# Side-chain recognition between a nanobody and a Rap1a immunity protein domain

The target was a Rap1a immunity protein domain-containing protein from Alphaproteobacteria.

Target sequence: MILAGGMIVSSTGAAQALTADDVLNNMTTDQRYSYIAGVVGGLAYSRYLREQPDQAGMSCIYDWYHDAETDSWPQIATWFARHPDRQVEPLLYVLIKRECGE

Starting nanobody, numbered sequentially along the chain: EVQLVESGGGLVQAGGSLRLSCAASGFTVGSWKTGWYRQAPGKQRVVVASIRSSGVTSYPDSVKGRFTISRDNAKNTVYLQMNSLKPEDTAVYYCAKEGIEIFGREVHWGQGTQVTVSS

All structures and binding outcomes described here were computed, and none was tested by experiment.

## Candidate 1: E101N

With E101N, predicted binding was essentially unaffected. The mutation replaced an acidic side chain in the binder's CDR3 with a shorter, neutral amide. Neither the starting design nor this variant could be placed reliably on the target, so there were no contacts to compare. The starting design remained the baseline.

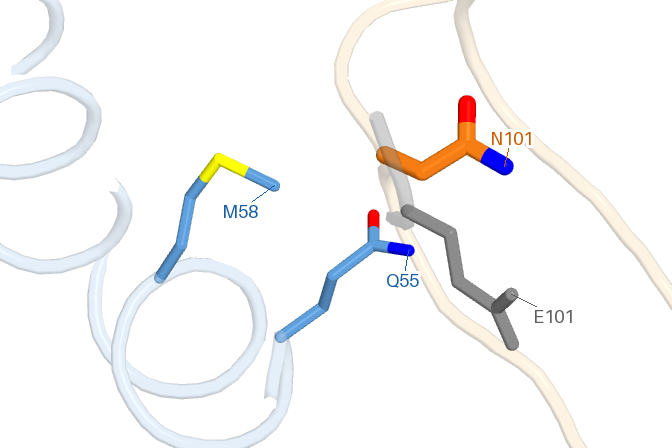
E101N near target Gln55 and Met58, with the old side chain in gray, the new one in orange and the target residues in blue. Each close-up shows one of several predicted models, with close polar atoms joined by dashes; some don't hold up in repeat predictions, and the text doesn't count them.

## Candidate 2: I100V

Engineered into the baseline, the I100V mutation left modelled binding about where it had been. Valine kept the branched, hydrophobic character of this CDR3 residue while removing a carbon. The binder's placement on the target stayed uncertain, and the mutation was not retained.

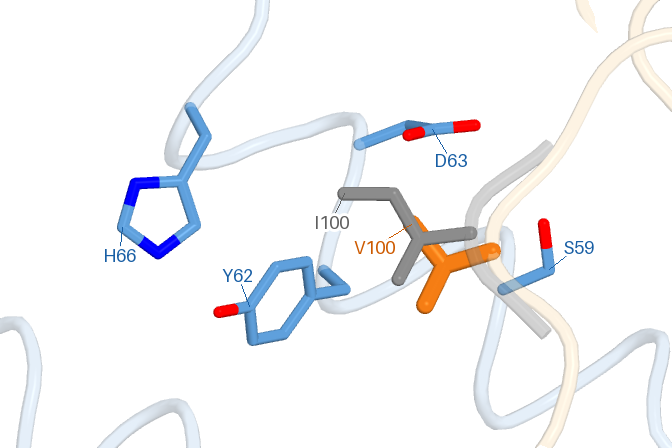
I100V with target Ser59, Tyr62, Asp63 and His66.

## Candidate 3: S58Y

Upon the S58Y mutation, the complex was predicted to form far more readily. With serine at this CDR2 position there had been no dependable binding geometry. With tyrosine the binder took up a defined position, in which Tyr58 lay against Glu69 in a loop of the target.

An aromatic ring offers a broad face to the methylene groups of a glutamate, and it reaches much farther than a serine hydroxyl. That added surface plausibly helped to settle the binder on its site. The S58Y variant became the baseline.

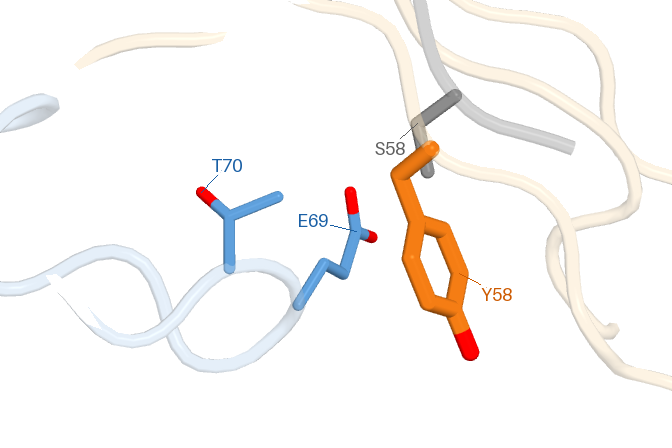
S58Y beside target Glu69 and Thr70.

## Candidate 4: W32F

For the binder in complex with the target, W32F was computed to be roughly affinity-neutral. Trp32 in CDR1 rested on the helical target residues Gln55, Ala56 and Ser59, and phenylalanine covered the same patch. Binder Ile100 also gained contact with target His66, without evident benefit. The smaller aromatic ring appeared sufficient here, but it offered no advantage, and Trp32 stayed.

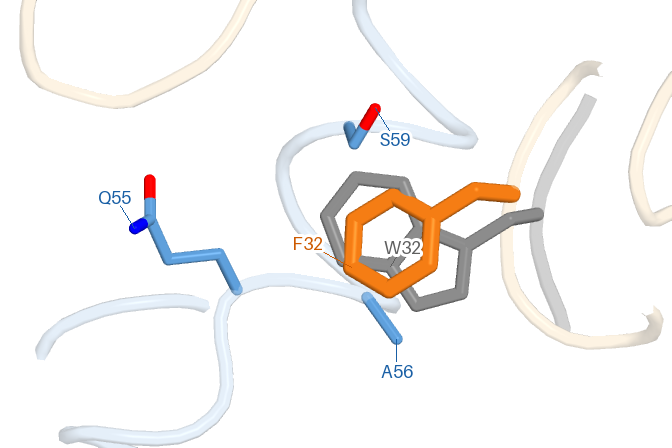
W32F against target Gln55, Ala56 and Ser59.

## Candidate 5: I100Y

In the case of I100Y, predicted binding improved. Binder Ile100 had made a backbone hydrogen bond to target Ser59 and had leaned on Tyr62. Tyrosine kept both interactions and spread across target Ser59, Asp63 and His66 as well. Elsewhere, binder Lys33 met target Asp63 and binder Glu101 met target Gln55, while binder Ile102 lost its packing against Gln55 and Met58.

The target residues under the new ring lie along successive turns of a helix and mix aromatic with polar character. Tyrosine, long and flat with a polar tip, probably matched that strip better than a compact aliphatic group did. I100Y joined S58Y in the baseline.

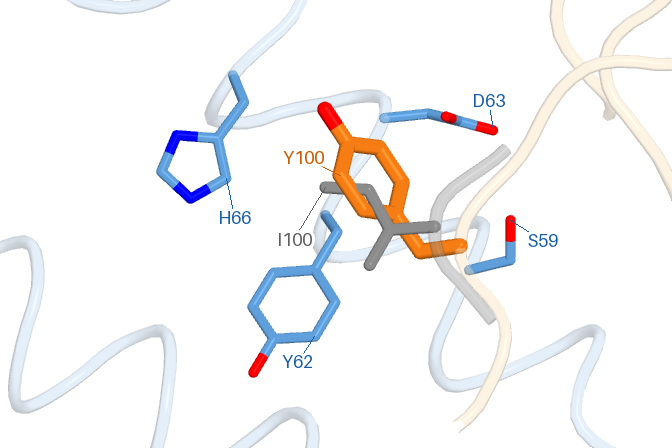
I100Y alongside target Ser59, Tyr62, Asp63 and His66.

## Candidate 6: S53I

Introduced into the baseline, S53I greatly loosened modelled binding. Ser53 in CDR2 had only grazed target Cys60. Isoleucine made fuller contact with it, but the neighboring binder residue, Arg52, no longer lay against target Asp63. A bulky, β-branched side chain may have crowded this part of the loop and disturbed the arginine, at a cost well beyond the value of the new contact. Ser53 was kept.

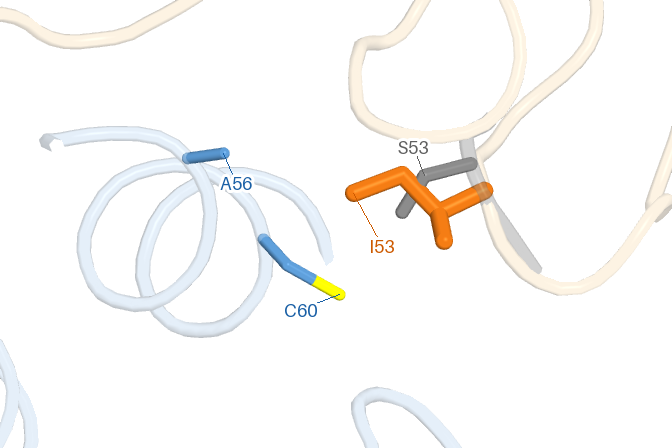
S53I near target Ala56 and Cys60.

## Candidate 7: E101N

Upon E101N, now made in the presence of Tyr58 and Tyr100, the complex was expected to form more readily. Binder Glu101 had pressed against target Gln55, whereas asparagine only brushed Gln55 and Met58. The adjacent binder residue Ile102 regained its contact with target Met58 and gave up one with Tyr45.

The shorter side chain may have let Ile102 settle against the methionine, and removing a negative charge may also have suited an acidic site. The same mutation had made no difference in the starting design, which suggests that its value depended on an interface already being in place. E101N was carried forward with S58Y and I100Y.

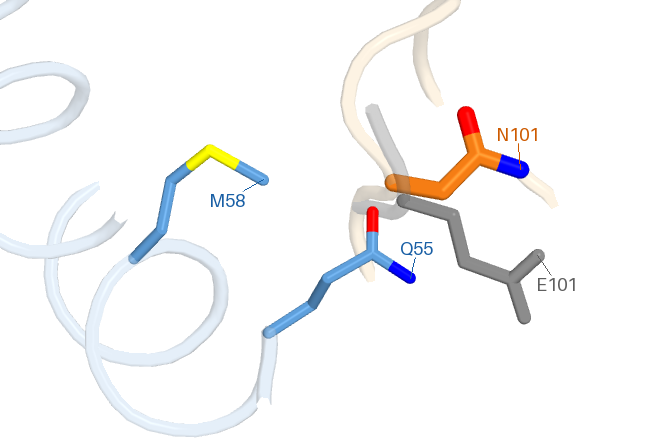
E101N next to target Gln55 and Met58.

## Candidate 8: Y100L

In the modelled complex, Y100L was an affinity-reducing change. Leucine preserved the backbone hydrogen bond to target Ser59 and still touched Tyr62 and His66, but it lacked the tyrosine's packing against Ser59 and Asp63. Contacts also lapsed between binder Lys33 and target Asp63, binder Arg52 and target Trp64, and binder Tyr58 and target Thr70.

Like isoleucine before it, leucine covered only part of the helical strip, so hydrophobicity alone seemed a poor substitute for the shape and reach of tyrosine. The baseline kept Tyr100.

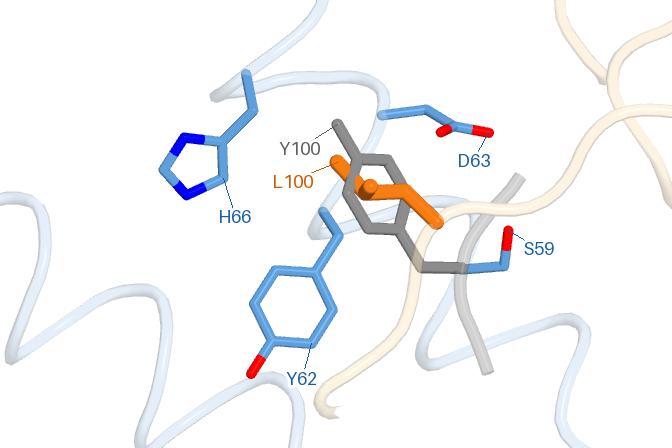
Y100L with target Ser59, Tyr62, Asp63 and His66.

## Candidate 9: K33N

With K33N, predicted binding suffered severely. Lys33 in CDR1 had run along target Asp63 and formed salt bridges with the loop residues Asp67 and Glu69. Asparagine offered only a hydrogen bond to Asp63. In addition, binder Ser50 lost its hydrogen bond to target Glu69, and binder Arg52 drew away from target Asp63 and Trp64.

A short, neutral amide can neither span this cluster of carboxylates nor offset its charge. The accompanying losses suggested that the lysine also helped to hold CDR2 in register. The mutation was rejected.

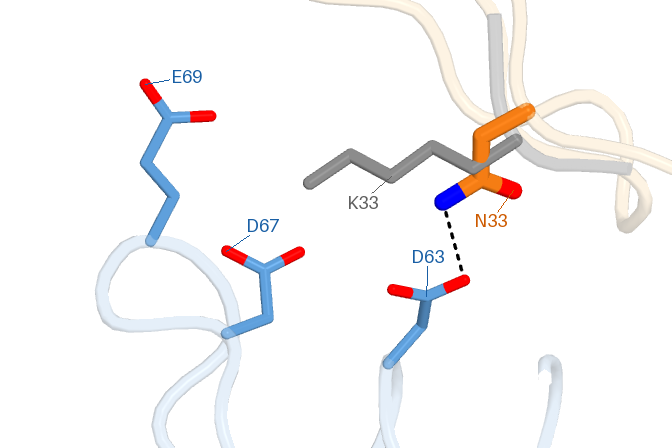
K33N facing target Asp63, Asp67 and Glu69.

## Candidate 10: Y58F

Built into the baseline, the Y58F mutation preserved computed binding. Binder Tyr58 by this stage touched both Glu69 and Thr70 of the target, and phenylalanine retained the Glu69 contact alone. Since losing the hydroxyl and the Thr70 contact made little difference, the ring was probably the useful part of the residue. Tyr58 remained in place.

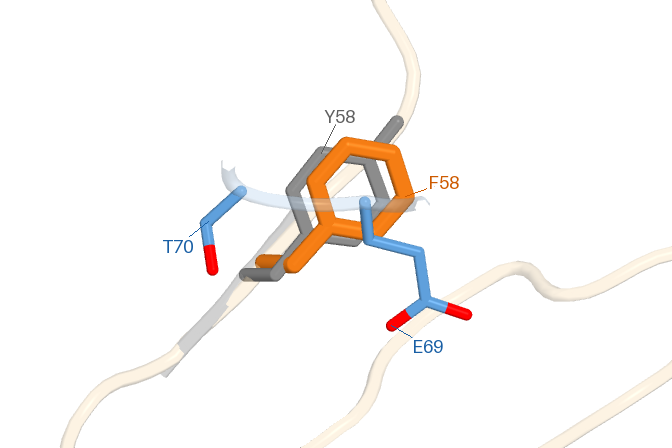
Y58F beside target Glu69 and Thr70.

## Candidate 11: Y58Q

After the Y58Q mutation, the complex was predicted to form less readily. Glutamine, like phenylalanine, touched target Glu69 but not Thr70. This time, however, the salt bridge between binder Lys33 and Glu69 also disappeared. A rigid ring at position 58 may have steadied the glutamate within reach of the lysine, as a flexible amide could not. The baseline was unchanged.

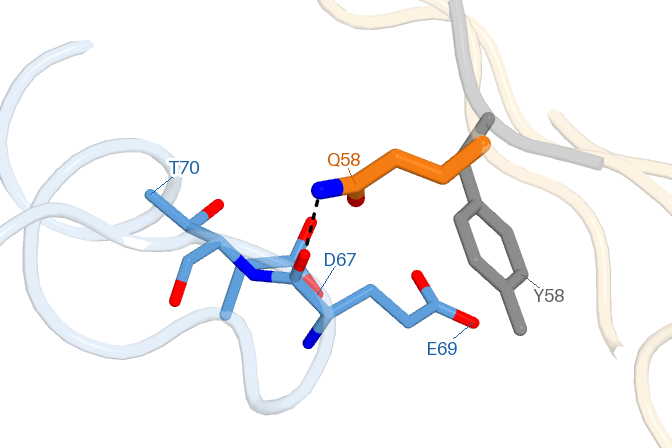
Y58Q with target Asp67, Glu69 and Thr70.

## Candidate 12: W32L

For the bound nanobody, W32L brought a large reduction in predicted affinity. Where binder Trp32 had covered target Gln55, Ala56 and Ser59, leucine reached only Ala56. Phenylalanine had held the whole patch in an earlier baseline, so the likely requirement was a flat aromatic face, broad enough to lie across the helix surface. Trp32 was retained.

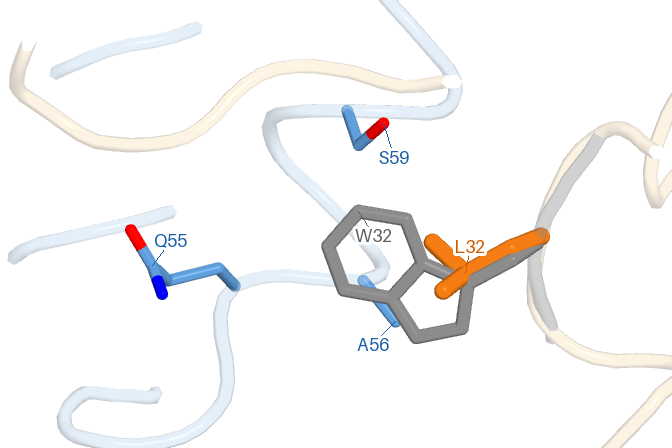
W32L against target Gln55, Ala56 and Ser59.

## Candidate 13: S31Y

As for S31Y, modelled binding suffered. Ser31 in CDR1 made only glancing contact with target Ala56, and the much larger tyrosine did no more. The added ring thus found no new partner, although the contacts did not explain why the variant was worse. The serine stayed.

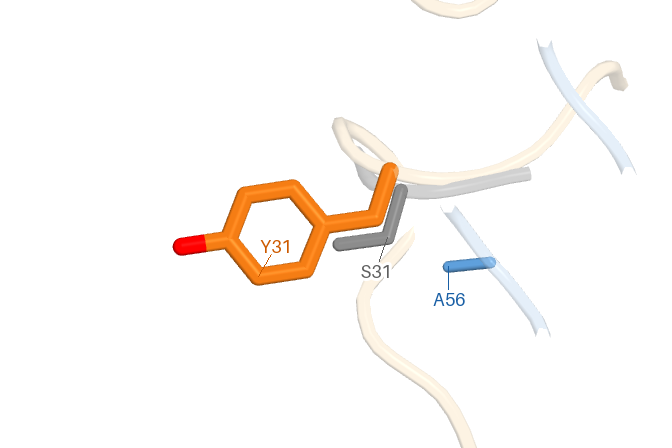
S31Y near target Ala56.

## Candidate 14: R52K

Engineered into the baseline, R52K loosened predicted binding. Arg52 in CDR2 had lain against target Asp63 and Trp64, formed salt bridges with Asp67 and Glu99, and hydrogen-bonded to Thr70. Lysine rested on Asp67 and kept that salt bridge and the Thr70 bond, but lost Asp63, Trp64 and Glu99.

Because the charge was conserved, the difference probably lay in geometry. Arginine's planar guanidinium group can engage carboxylates in different directions while presenting a flat surface for packing, which lysine's compact ammonium group does less well. The mutation was not adopted.

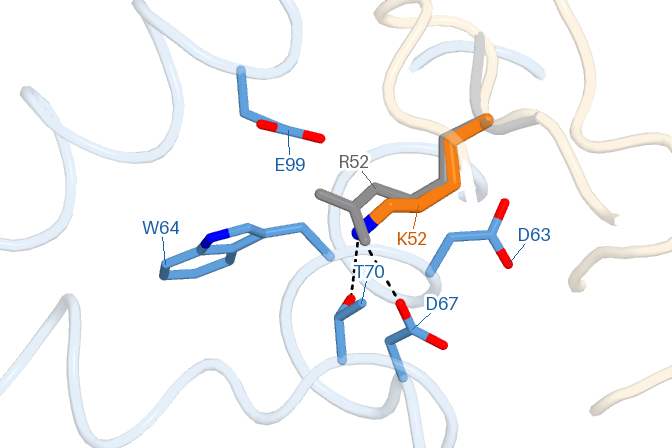
R52K among target Asp63, Trp64, Asp67, Thr70 and Glu99.

## Candidate 15: E98Y

Upon E98Y, the complex was computed to form less readily. Binder Glu98 in CDR3 had been in marginal contact with target Ser59 and Asp63. Tyrosine made no persistent contact with the target, and binder Tyr100 lost touch with target His66. The effect may have been indirect, with the bulky ring altering how CDR3 presented Tyr100. Glu98 was kept.

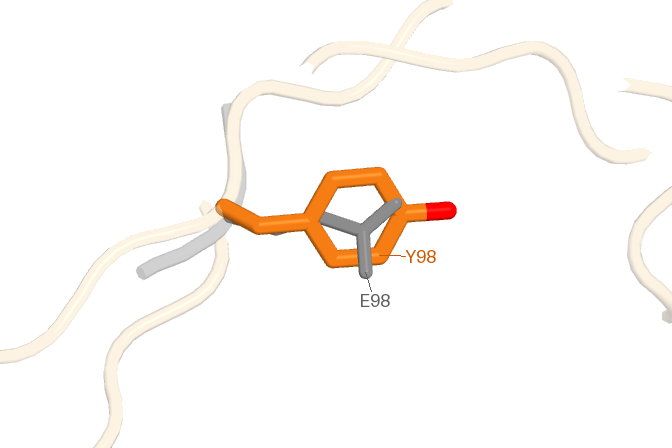
E98Y in the binder, with no target residue close enough to be drawn.

## Candidate 16: Y100N

For the binder on its target, Y100N was predicted to be strongly affinity-reducing. Of the strip that Tyr100 had covered, asparagine packed only against target Tyr62, and the backbone hydrogen bond moved from Ser59 to Asp63. Binder Lys33 lost contact with target Asp63, and binder Tyr58 with target Thr70, while binder Ile102 picked up target Tyr45.

Asparagine fared worse than leucine, which had at least retained His66 and the original hydrogen bond. A small polar residue apparently gave up both surface coverage and the loop's alignment on the helix. Tyr100 stayed in the baseline.

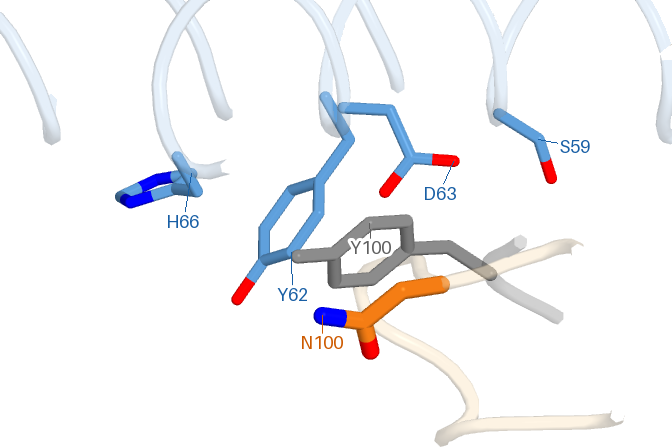
Y100N alongside target Ser59, Tyr62, Asp63 and His66.

## Candidate 17: S54R

In the case of S54R, predicted binding weakened. Ser54 in CDR2 had sat against target Glu99 and hydrogen-bonded to it. Arginine touched both Arg98 and Glu99 of the target, but bonded to the backbone of Arg98 instead. Binder Arg52 gained packing against target Thr70 while losing its contacts with Asp63 and Trp64 and its salt bridge to Asp67.

The added positive charge formed no salt bridge despite its acidic surroundings, and it may have displaced Arg52 through bulk or repulsion. Ser54 was retained.

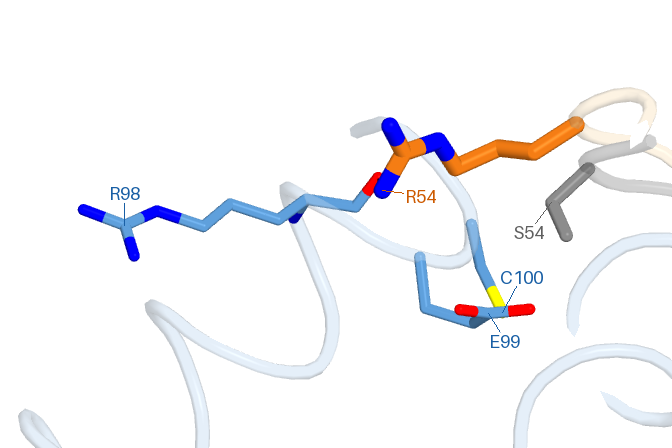
S54R near target Arg98, Glu99 and Cys100.

## Candidate 18: R52Y

Placed in the baseline, the R52Y mutation loosened modelled binding. Tyrosine lay against target Asp63, Asp67 and Thr70 and hydrogen-bonded to Asp67, but it could not replace the arginine's salt bridges to Asp67 and Glu99. Target Glu69 also lost its salt bridge with binder Lys33 and its hydrogen bond with binder Ser50, and binder Ser54 no longer packed against Glu99. A neutral ring seemed able to fill the space without sustaining the polar network around it. Arg52 was kept.

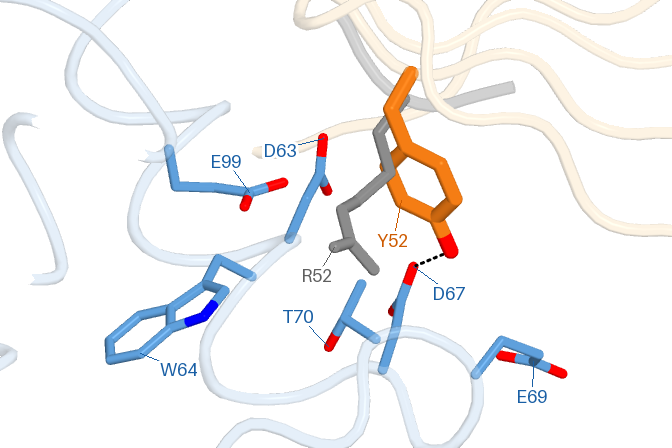
R52Y among target Asp63, Trp64, Asp67, Glu69, Thr70 and Glu99.

## The resulting design and the target's preferences

The best design was candidate 7, which carried S58Y, I100Y and E101N. Its predicted binding was far better than that of the starting nanobody, and its interface was modelled with confidence.

Final sequence: EVQLVESGGGLVQAGGSLRLSCAASGFTVGSWKTGWYRQAPGKQRVVVASIRSSGVTYYPDSVKGRFTISRDNAKNTVYLQMNSLKPEDTAVYYCAKEGYNIFGREVHWGQGTQVTVSS

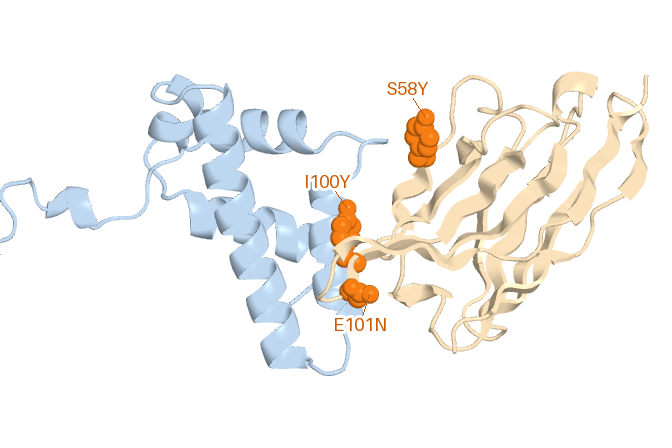
The whole final complex, with the target in pale blue, the binder in pale orange and the side chains changed by S58Y, I100Y and E101N as orange spheres.

Opposite the target's acidic patch of Asp63, Asp67, Glu69 and Glu99, the predictions favored long, positively charged side chains at particular positions: lysine at binder position 33 and arginine at 52, where even lysine fell short. Small hydroxyl-bearing residues completed this network, with binder Ser50 bonding to target Glu69 and binder Ser54 to target Glu99. Position 58 called for an aromatic ring against Glu69, and tyrosine and phenylalanine served about equally.

Along the target's helical surface, the predictions favored broad aromatic coverage, from tryptophan or phenylalanine at binder position 32 and tyrosine at 100. Asparagine was preferred to glutamate at 101 once the interface was established. Beside it, binder Ile102 rested on target Tyr48 and Met58 and made a backbone hydrogen bond to Gln55, although no substitution tested its importance.

The predictions disfavored exchanging the rings at binder positions 32, 58 and 100 for the non-aromatic side chains tried, removing the charge at 33 or 52, and adding bulk at 31, 53, 54 or 98. Larger side chains improved modelled binding where they covered more of the target and left the network around Lys33 and Arg52 intact.